# Antibody variants against a bacterial Xre family regulator

The starting design is an antibody Fv, a pair of heavy and light variable domains, and the model cannot say with confidence how it sits on its target, a bacterial Xre family transcriptional regulator. All structures and outcomes here are computed, so they are plausible but untested by experiment.

Target sequence: MSNHNIAFGSFIEKRRKAKQLSMRKMAKLLGITPAYLSDIEKGRRYAPDKEKLFEISRILVLSEEERDEMFDLAGQTKGEIPPDLQEYIINKDIVKIALRIANKNNASDKDWEVFIKNLMKNQ

Starting design: VH: QVQLQESGPGLVKPSQTLSLTCSFSGFSLTTGKVAVGWIRQPSGKGLEWLAHISGDDMKQYNPSLKSRLTISKDTSKNQVSLKITSVTAADTAVYFCARILRNLRGKASWGQGTLVTVSS VL: DIQMTQSTSSLSASVGDRVTITCRASQSVYSRLNWYQQKPGKAVKLLIYWADDLESGVPSRFSGSGSGTDYTLTISSLQQEDFATYFCQQGRRESLTFGQGTKLEIK

The two are predicted to dock like this:
Amino acid sequence: MSNHNIAFGSFIEKRRKAKQLSMRKMAKLLGITPAYLSDIEKGRRYAPDKEKLFEISRILVLSEEERDEMFDLAGQTKGEIPPDLQEYIINKDIVKIALRIANKNNASDKDWEVFIKNLMKNQ
Amino acid sequence: QVQLQESGPGLVKPSQTLSLTCSFSGFSLTTGKVAVGWIRQPSGKGLEWLAHISGDDMKQYNPSLKSRLTISKDTSKNQVSLKITSVTAADTAVYFCARILRNLRGKASWGQGTLVTVSS
Amino acid sequence: DIQMTQSTSSLSASVGDRVTITCRASQSVYSRLNWYQQKPGKAVKLLIYWADDLESGVPSRFSGSGSGTDYTLTISSLQQEDFATYFCQQGRRESLTFGQGTKLEIK
């Protein structure tokens, strides 16, 4: 059992219990078995696919910050980029170019903070 | 121009529920980018964020107080309300309403504040 | 939660002085840090956002700097109207937190 699987499972269990949802009821809403949900929460399985993760976010009424954390944890269970970001990166060549330049030039946290600020100013 | 005005009871007895209303103008509470929330300050002390609600109805609460707090909005009246249950003397403070720009990570425009005293 | 610490609760200074107020976060806030000014009987006023961006209408003698966990507010030449309490606030998390404040007083 990996520490990443346990971290993801604990995240889900804590929020399910905070919503006062039984294992059985949540599994029904997700269209999965209670045994499968139990395995996820106990860290015995990798996080589910992106579609199921979005369904979990809706059922648990996750905030934007909580949803980002869930996707980060999910990616960690498989040693992969967070599932919500994979399609974005695959479909945008300019993003891949930016990441390669940032990596080659050892972009600092400050460089990324400036970039983030500029993106948010356009909102 | 952005304006926020707090309305509250002035005096509340211990164990009662404190109800606060913020009436605002000069902006819309309709998207997730903008929230209205509550921050309090006991006399001579620091600022404590309590809760905020965004235009998409997402709510955030101070974890240490979450069990006692309820925030809601009435978009038709441009109002946001906060309830604090089971008040004690520790809840005596000036209560501020604030517009919080979530896309600018908590940049806030503040009301003038309203004093609430919890006293027997 | 991210705890914000202003190690100095009170500073004494004279008009014309250069004043520095510091703020430390318990973990990195990636420049998501705002500075506010509070005077008795007046609304709290935003001075600086994103660590170093000056809010519109705020005098240029105010500036912010820092990164990571350590941030500063500087007043380059103190004016009579600058005697107030100054608070930092992190915006990295939705659960906002404030420093306890630094009161700037007449020497």
């Amino acid at each position: 059992m990996s520490n990443h699987n346990i971290a993801f499972g604990s995240f889900i269990e804590k929020r399910r219990k905070a919503k006062q949802l039984s294992m059985r009821k949540m599994a029904k809403l997700l269209g999965i078995t209670p045994a499968y949900l139990s395995d996820i929460e106990k860290g015995r399985r990798y996080a589910p696919d992106k579609e199921k993760l979005f369904e979990i976010s809706r059922i648990l009424v996750l905030s934007e910050e909580e949803r980002d954390e869930m996707f980060d944890l999910a990616g960690q269970t498989k040693g992969e980029i967070p599932p919500d970001l994979q399609e974005y990166i695959i479909n945008k060549d300019i993003v891949k170019i930016a990441l390669r330049i940032a990596n080659k030039n050892n972009a600092s946290d400050k460089d990324w903070e400036v970039f983030i600020k500029n993106l948010m100013k356009n909102q | 121009q952005v304006q926020l005005q707090e309305s509250g009871p002035g005096l509340v007895k211990p164990s009662q529920t404190l109800s606060l209303t913020c009436s605002f103008s000069g902006f819309s509470l309709t998207t997730g980018k903008v929230a209205v929330g509550w921050i309090r300050q006991p006399s001579g002390k620091g600022l404590e964020w309590l809760a905020h609600i965004s235009g998409d109805d997402m709510k955030q609460y101070n974890p240490s107080l979450k069990s006692r707090l309820t925030i809601s909005k009435d978009t038709s009246k441009n109002q946001v309300s906060l309830k604090i249950t089971s008040v004690t003397a520790a809840d005596t403070a000036v209560y501020f309403c604030a517009r919080i720009l979530r896309n600018l990570r908590g940049k806030a425009s503040w009301g003038q504040g309203t004093l609430v005293t919890v006293s027997s | 939660d991210i705890q914000m610490t202003q190690s100095t609760s009170s500073l004494s200074a004279s008009v014309g002085d250069r004043v520095t107020i510091t703020c430390r976060a318990s973990q990195s806030v990636y420049s998501r840090l705002n500075w506010y000014q509070q005077k008795p009987g007046k609304a709290v006023k935003l001075l600086i956002y994103w660590a170093d961006d000056l809010e519109s209408g705020v005098p240029s003698r105010f500036s912010g700097s820092g990164s990571g966990t350590d941030y500063t507010l500087t007043i380059s030449s103190l004016q009579q109207e600058d005697f107030a309490t100054y608070f930092c606030q992190q915006g990295r998390r939705e659960s906002l937190t404030f420093g306890q404040g630094t009161k700037l007083e007449i020497k």

Residues are numbered sequentially along each chain, not by an antibody scheme. Each variant is compared with the incumbent, the best design so far.

## 1. Heavy Lys33

What does tyrosine in place of heavy Lys33, in CDR-H1, do to the design?

Result: The variant ranks worse, and the starting design stays. A flexible, positively charged side chain gives way to a bulky aromatic ring. Neither design is reliably placed on the target, so no particular contact explains the decline.

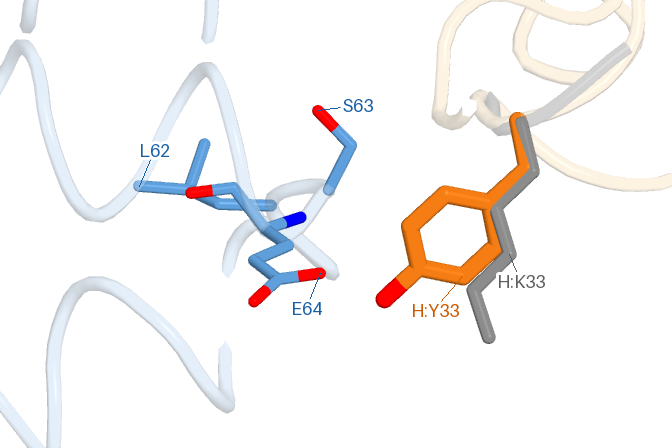
Tyrosine (orange) in place of heavy Lys33 (gray), with target Leu62, Ser63 and Glu64 (blue) and the old binder laid onto the new pose. The close-ups each come from a single predicted structure, whose polar contacts are dashed; the discussion ignores those that don't recur across predictions.

## 2. Light Tyr30

How does threonine fare in place of light Tyr30, in CDR-L1?

Result: The ranking is about the same, and tyrosine is kept. Threonine is much smaller, though it too is uncharged and carries a hydroxyl. With the placement uncertain before and after, this says little about what the ring contributes.

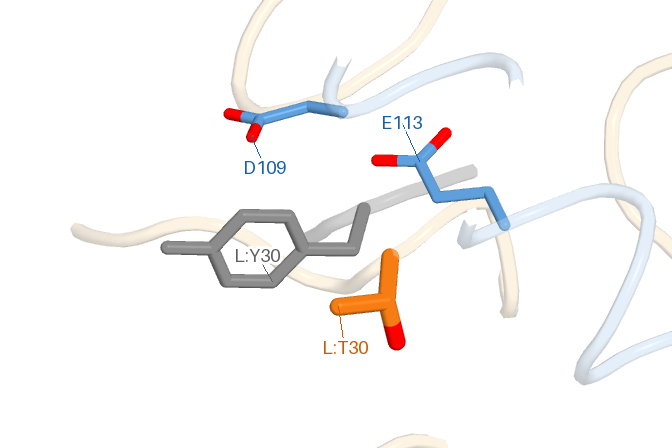
Threonine in place of light Tyr30, with target Asp109 and Glu113.

## 3. Light Arg93

What follows from glutamate in place of light Arg93, in CDR-L3?

Result: The mutation is computed to be unfavorable and is dropped. It turns a positive charge negative, which could hurt near acidic target residues. That is only an inference, since neither design settles into a dependable pose.

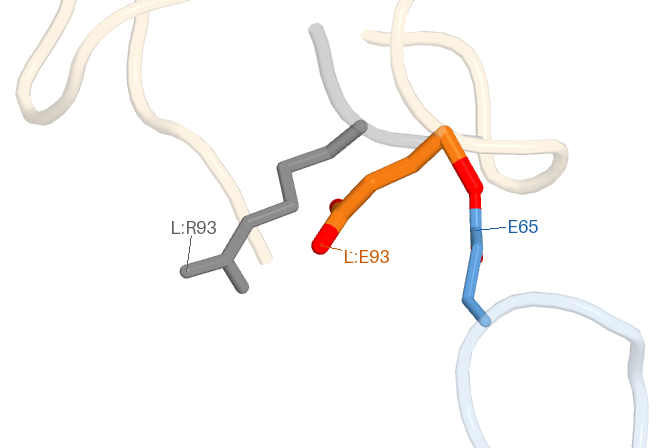
Glutamate in place of light Arg93, with target Glu65.

## 4. Heavy Met58

Does valine in place of heavy Met58, in CDR-H2, change the ranking?

Result: It makes little difference, so methionine remains. Both side chains are hydrophobic, with valine shorter and branched. The antibody's position is still unresolved, so their contacts cannot be compared.

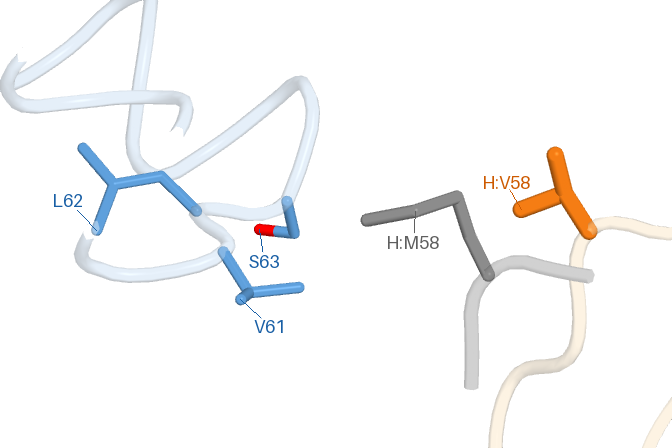
Valine in place of heavy Met58, with target Val61, Leu62 and Ser63.

## 5. Heavy Ser54

What is the effect of glutamine in place of heavy Ser54, in CDR-H2?

Result: The modelled interface improves, and this variant becomes the incumbent. The antibody can now be placed on the target, yet Gln54 makes no consistent contact with it. The longer polar side chain may influence how the binding loops are arranged, but direct contacts do not explain the gain.

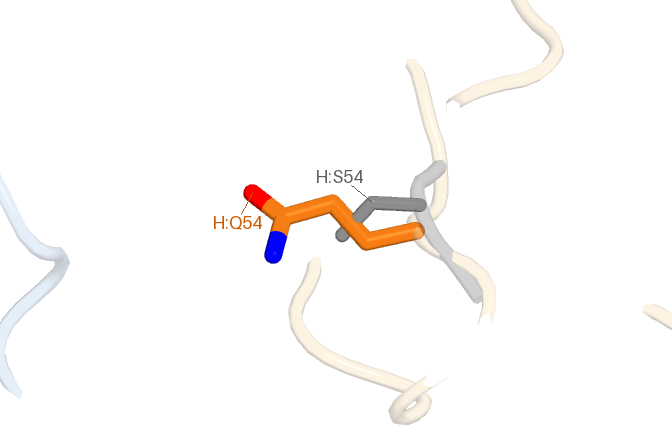
Glutamine in place of heavy Ser54, with no target residue near enough to draw.

## 6. Light Tyr30

With heavy Gln54 present, how does lysine fare in place of light Tyr30?

Result: This variant ranks far worse and is set aside. In the incumbent, Tyr30 rests against target Glu113, on a helix. With lysine, the whole antibody loses its reliable placement, even though a positive charge might seem a natural partner for glutamate. The position may prefer an uncharged side chain. That would also fit the neutral outcome with threonine, although threonine is tested only in a design with no settled pose.

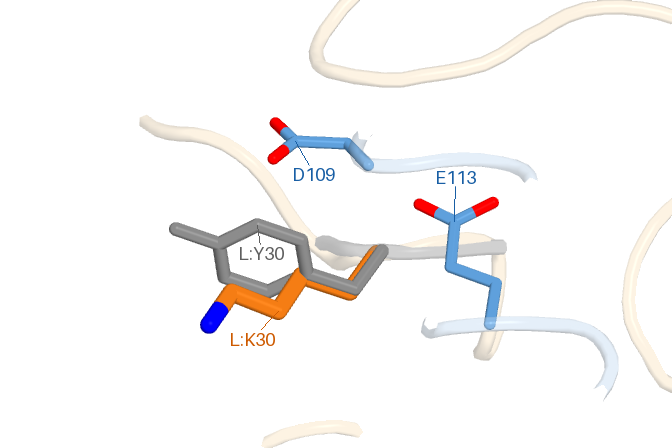
Lysine in place of light Tyr30, with target Asp109 and Glu113 and the variant laid onto the earlier design's pose.

## 7. Heavy Gln60

What happens with isoleucine in place of heavy Gln60, in CDR-H2?

Result: The mutation is predicted to stabilize the complex greatly, and it joins Gln54 in the incumbent. Like glutamine, isoleucine only grazes target Ser63, in a loop. The new contacts arise elsewhere: heavy Arg105 forms a salt bridge with target Glu64, light Glu94 hydrogen-bonds to that residue's backbone, and light Arg32 lies against target Met120. The branched hydrophobic side chain may therefore act indirectly, helping to seat both chains on the target.

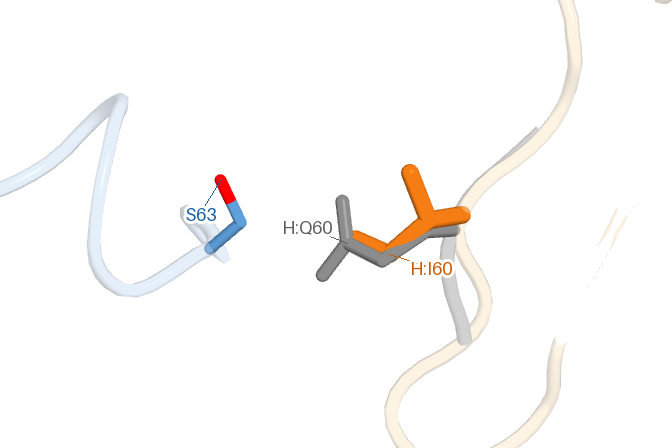
Isoleucine in place of heavy Gln60, with target Ser63.

## 8. Light Ser31

How does the design respond to asparagine in place of light Ser31, in CDR-L1?

Result: The modelled interface deteriorates, so serine stays. Ser31 hydrogen-bonds to target Glu113, whereas asparagine finds no lasting partner. Light Tyr30 also loses its contact with Glu113, and heavy Arg105 its salt bridge to target Glu64. A new hydrogen bond from heavy Lys33 to target Gln123 and contact between heavy Leu104 and target Lys121 do not compensate. Serine's short hydroxyl probably suits the spacing here better than a larger amide.

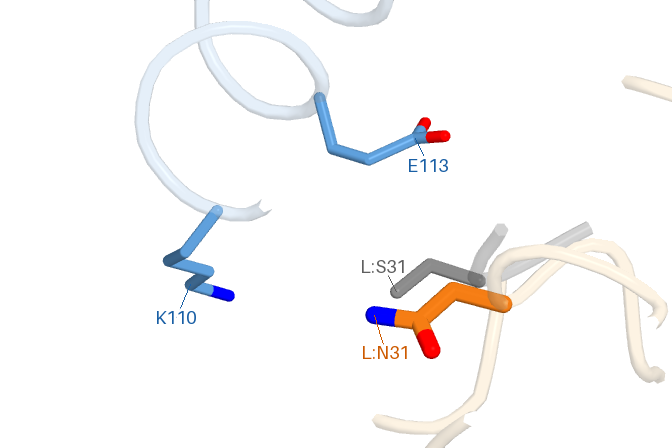
Asparagine in place of light Ser31, with target Lys110 and Glu113.

## 9. Light Arg93

What comes of tyrosine in place of light Arg93?

Result: The change is expected to hurt, and arginine is retained. Arg93 both lies along target Glu65 and forms a salt bridge with it. Tyrosine preserves the packing but cannot pair charges. Elsewhere, heavy Arg105 parts from target Glu64, light Arg32 from target Met120, and light Trp50 from target Ile116. Since glutamate also ranks worse here, the positive charge is probably what matters.

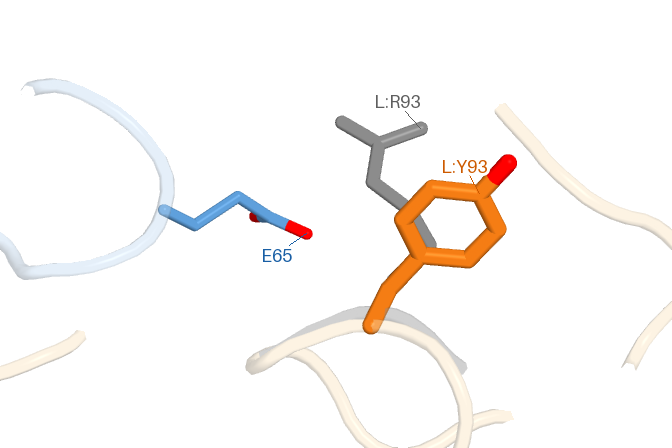
Tyrosine in place of light Arg93, with target Glu65.

## 10. Heavy Ala108

Where does leucine in place of heavy Ala108, in CDR-H3, leave the design?

Result: It ranks about level with the incumbent, which keeps alanine. Neither residue holds a contact with the target, so the extra hydrophobic bulk appears to add nothing to the interface. Light Arg32 loses its packing against target Met120 at no evident cost.

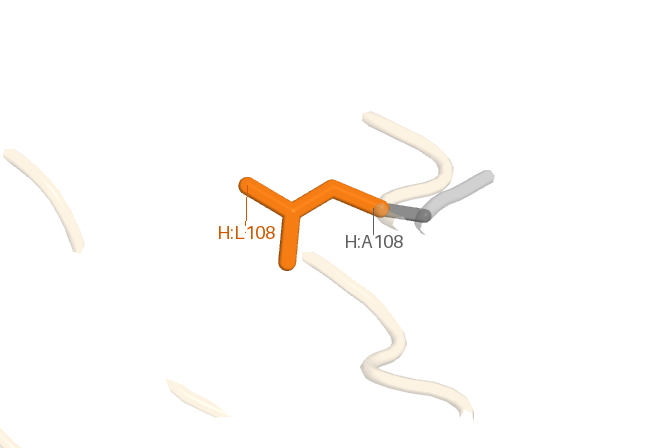
Leucine in place of heavy Ala108, with no target residue near enough to draw.

## 11. Heavy Arg102

How does lysine compare in place of heavy Arg102, in CDR-H3?

Result: The exchange is computed to be roughly neutral and is not carried forward. Arg102 forms a salt bridge with target Glu64. Lysine has the same charge but a shorter reach, and it makes no persistent contact. Light Trp50 also slips away from target Ile116. The contacts do not explain why these losses cost so little, but the bridge seems dispensable.

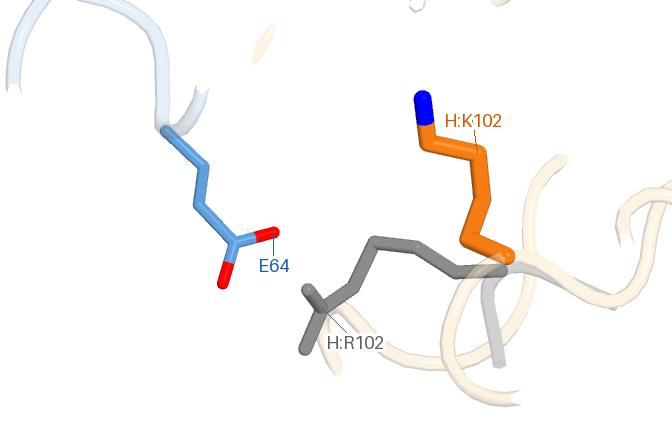
Lysine in place of heavy Arg102, with target Glu64.

## 12. Light Arg32

What does methionine do in place of light Arg32, in CDR-L1?

Result: The variant ranks better and becomes the incumbent. Arginine lies against target Met120, while methionine only brushes target Ile116. Heavy Leu104 gains contact with target Lys121, and heavy Arg105 gives up its salt bridge to target Glu64. Ile116 and Met120 form a hydrophobic patch across one helical turn, which may welcome an uncharged neighbor. With such faint direct contact, that explanation is tentative.

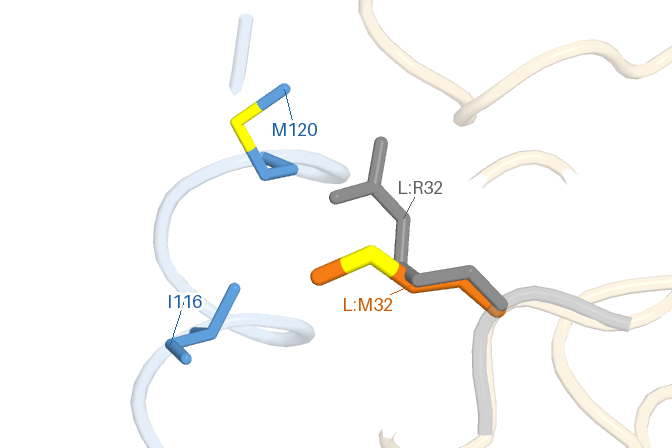
Methionine in place of light Arg32, with target Ile116 and Met120.

## 13. Light Tyr49

What is the outcome of phenylalanine in place of light Tyr49, in the framework?

Result: The modelled interface is essentially unchanged, and tyrosine stays. Either ring just skims target Lys121. The hydroxyl that distinguishes them appears to contribute little at this marginal contact.

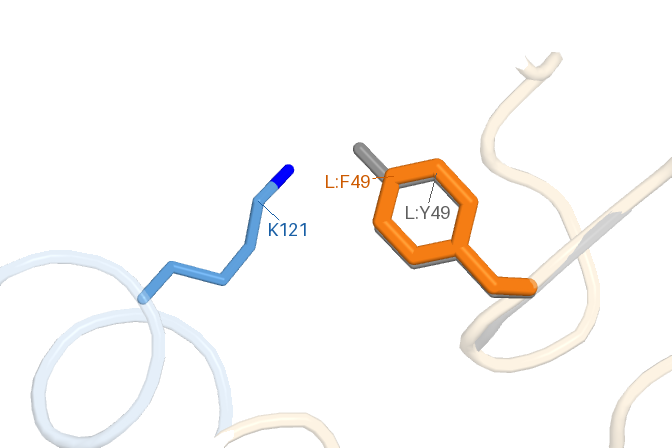
Phenylalanine in place of light Tyr49, with target Lys121.

## 14. Heavy Leu104

How does tryptophan perform in place of heavy Leu104, in CDR-H3?

Result: It is expected neither to help nor to hurt appreciably, so leucine remains. Both residues press against target Lys121, whose long hydrocarbon stem can suit a hydrophobic partner. Light Glu94 gains a backbone hydrogen bond to target Glu65 without lifting the ranking. Leucine seems to supply enough surface already.

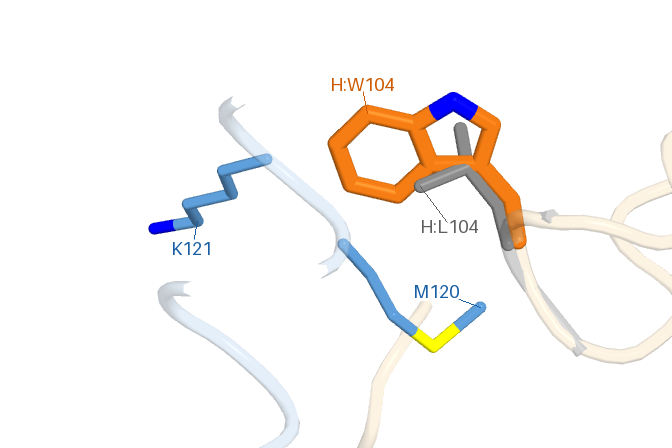
Tryptophan in place of heavy Leu104, with target Met120 and Lys121.

## What the predictions favor

The best design carries glutamine in place of heavy Ser54, isoleucine in place of heavy Gln60 and methionine in place of light Arg32. It ranks far better than the start, and its interface is predicted with moderate confidence.

Final design: VH: QVQLQESGPGLVKPSQTLSLTCSFSGFSLTTGKVAVGWIRQPSGKGLEWLAHIQGDDMKIYNPSLKSRLTISKDTSKNQVSLKITSVTAADTAVYFCARILRNLRGKASWGQGTLVTVSS VL: DIQMTQSTSSLSASVGDRVTITCRASQSVYSMLNWYQQKPGKAVKLLIYWADDLESGVPSRFSGSGSGTDYTLTISSLQQEDFATYFCQQGRRESLTFGQGTKLEIK

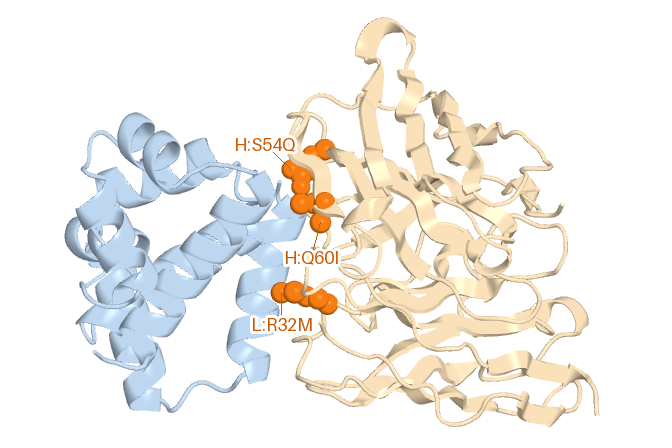
The final complex, with the target pale blue, the binder pale orange and side chains that differ from the start as orange spheres.

The modelled interface spans two parts of the target. Along the C-terminal helix, the predictions favor uncharged residues beside target Glu113, with light Tyr30 for packing and the small light Ser31 for a hydrogen bond. The aromatic light Trp50 covers target Lys117 and Met120. Acidic side chains meet the lysines: light Asp52 pairs with target Lys117, and light Asp53 with both Lys117 and Lys121. A hydrophobic residue at heavy 104 rests on target Lys121, while heavy Lys33 hydrogen-bonds to target Gln123 just beyond the helix.

At the other patch, the hydrophobic heavy Met58 lies across the target loop from Val61 to Ser63. A positive side chain is favored at light 93, opposite target Glu65, while the bridge from heavy Arg102 to target Glu64 seems less important. Light Glu94 hydrogen-bonds to target Ser63 and the backbone of Glu64 and Glu65, despite sitting near their like charges.

The predictions also favor the polar heavy Gln54 and the hydrophobic heavy Ile60 and light Met32, although these touch the target little or not at all. They argue against lysine at light 30 above all, and against asparagine at light 31, glutamate or tyrosine at light 93, and tyrosine at heavy 33. Extra bulk at heavy 104 or 108 brings no computed benefit.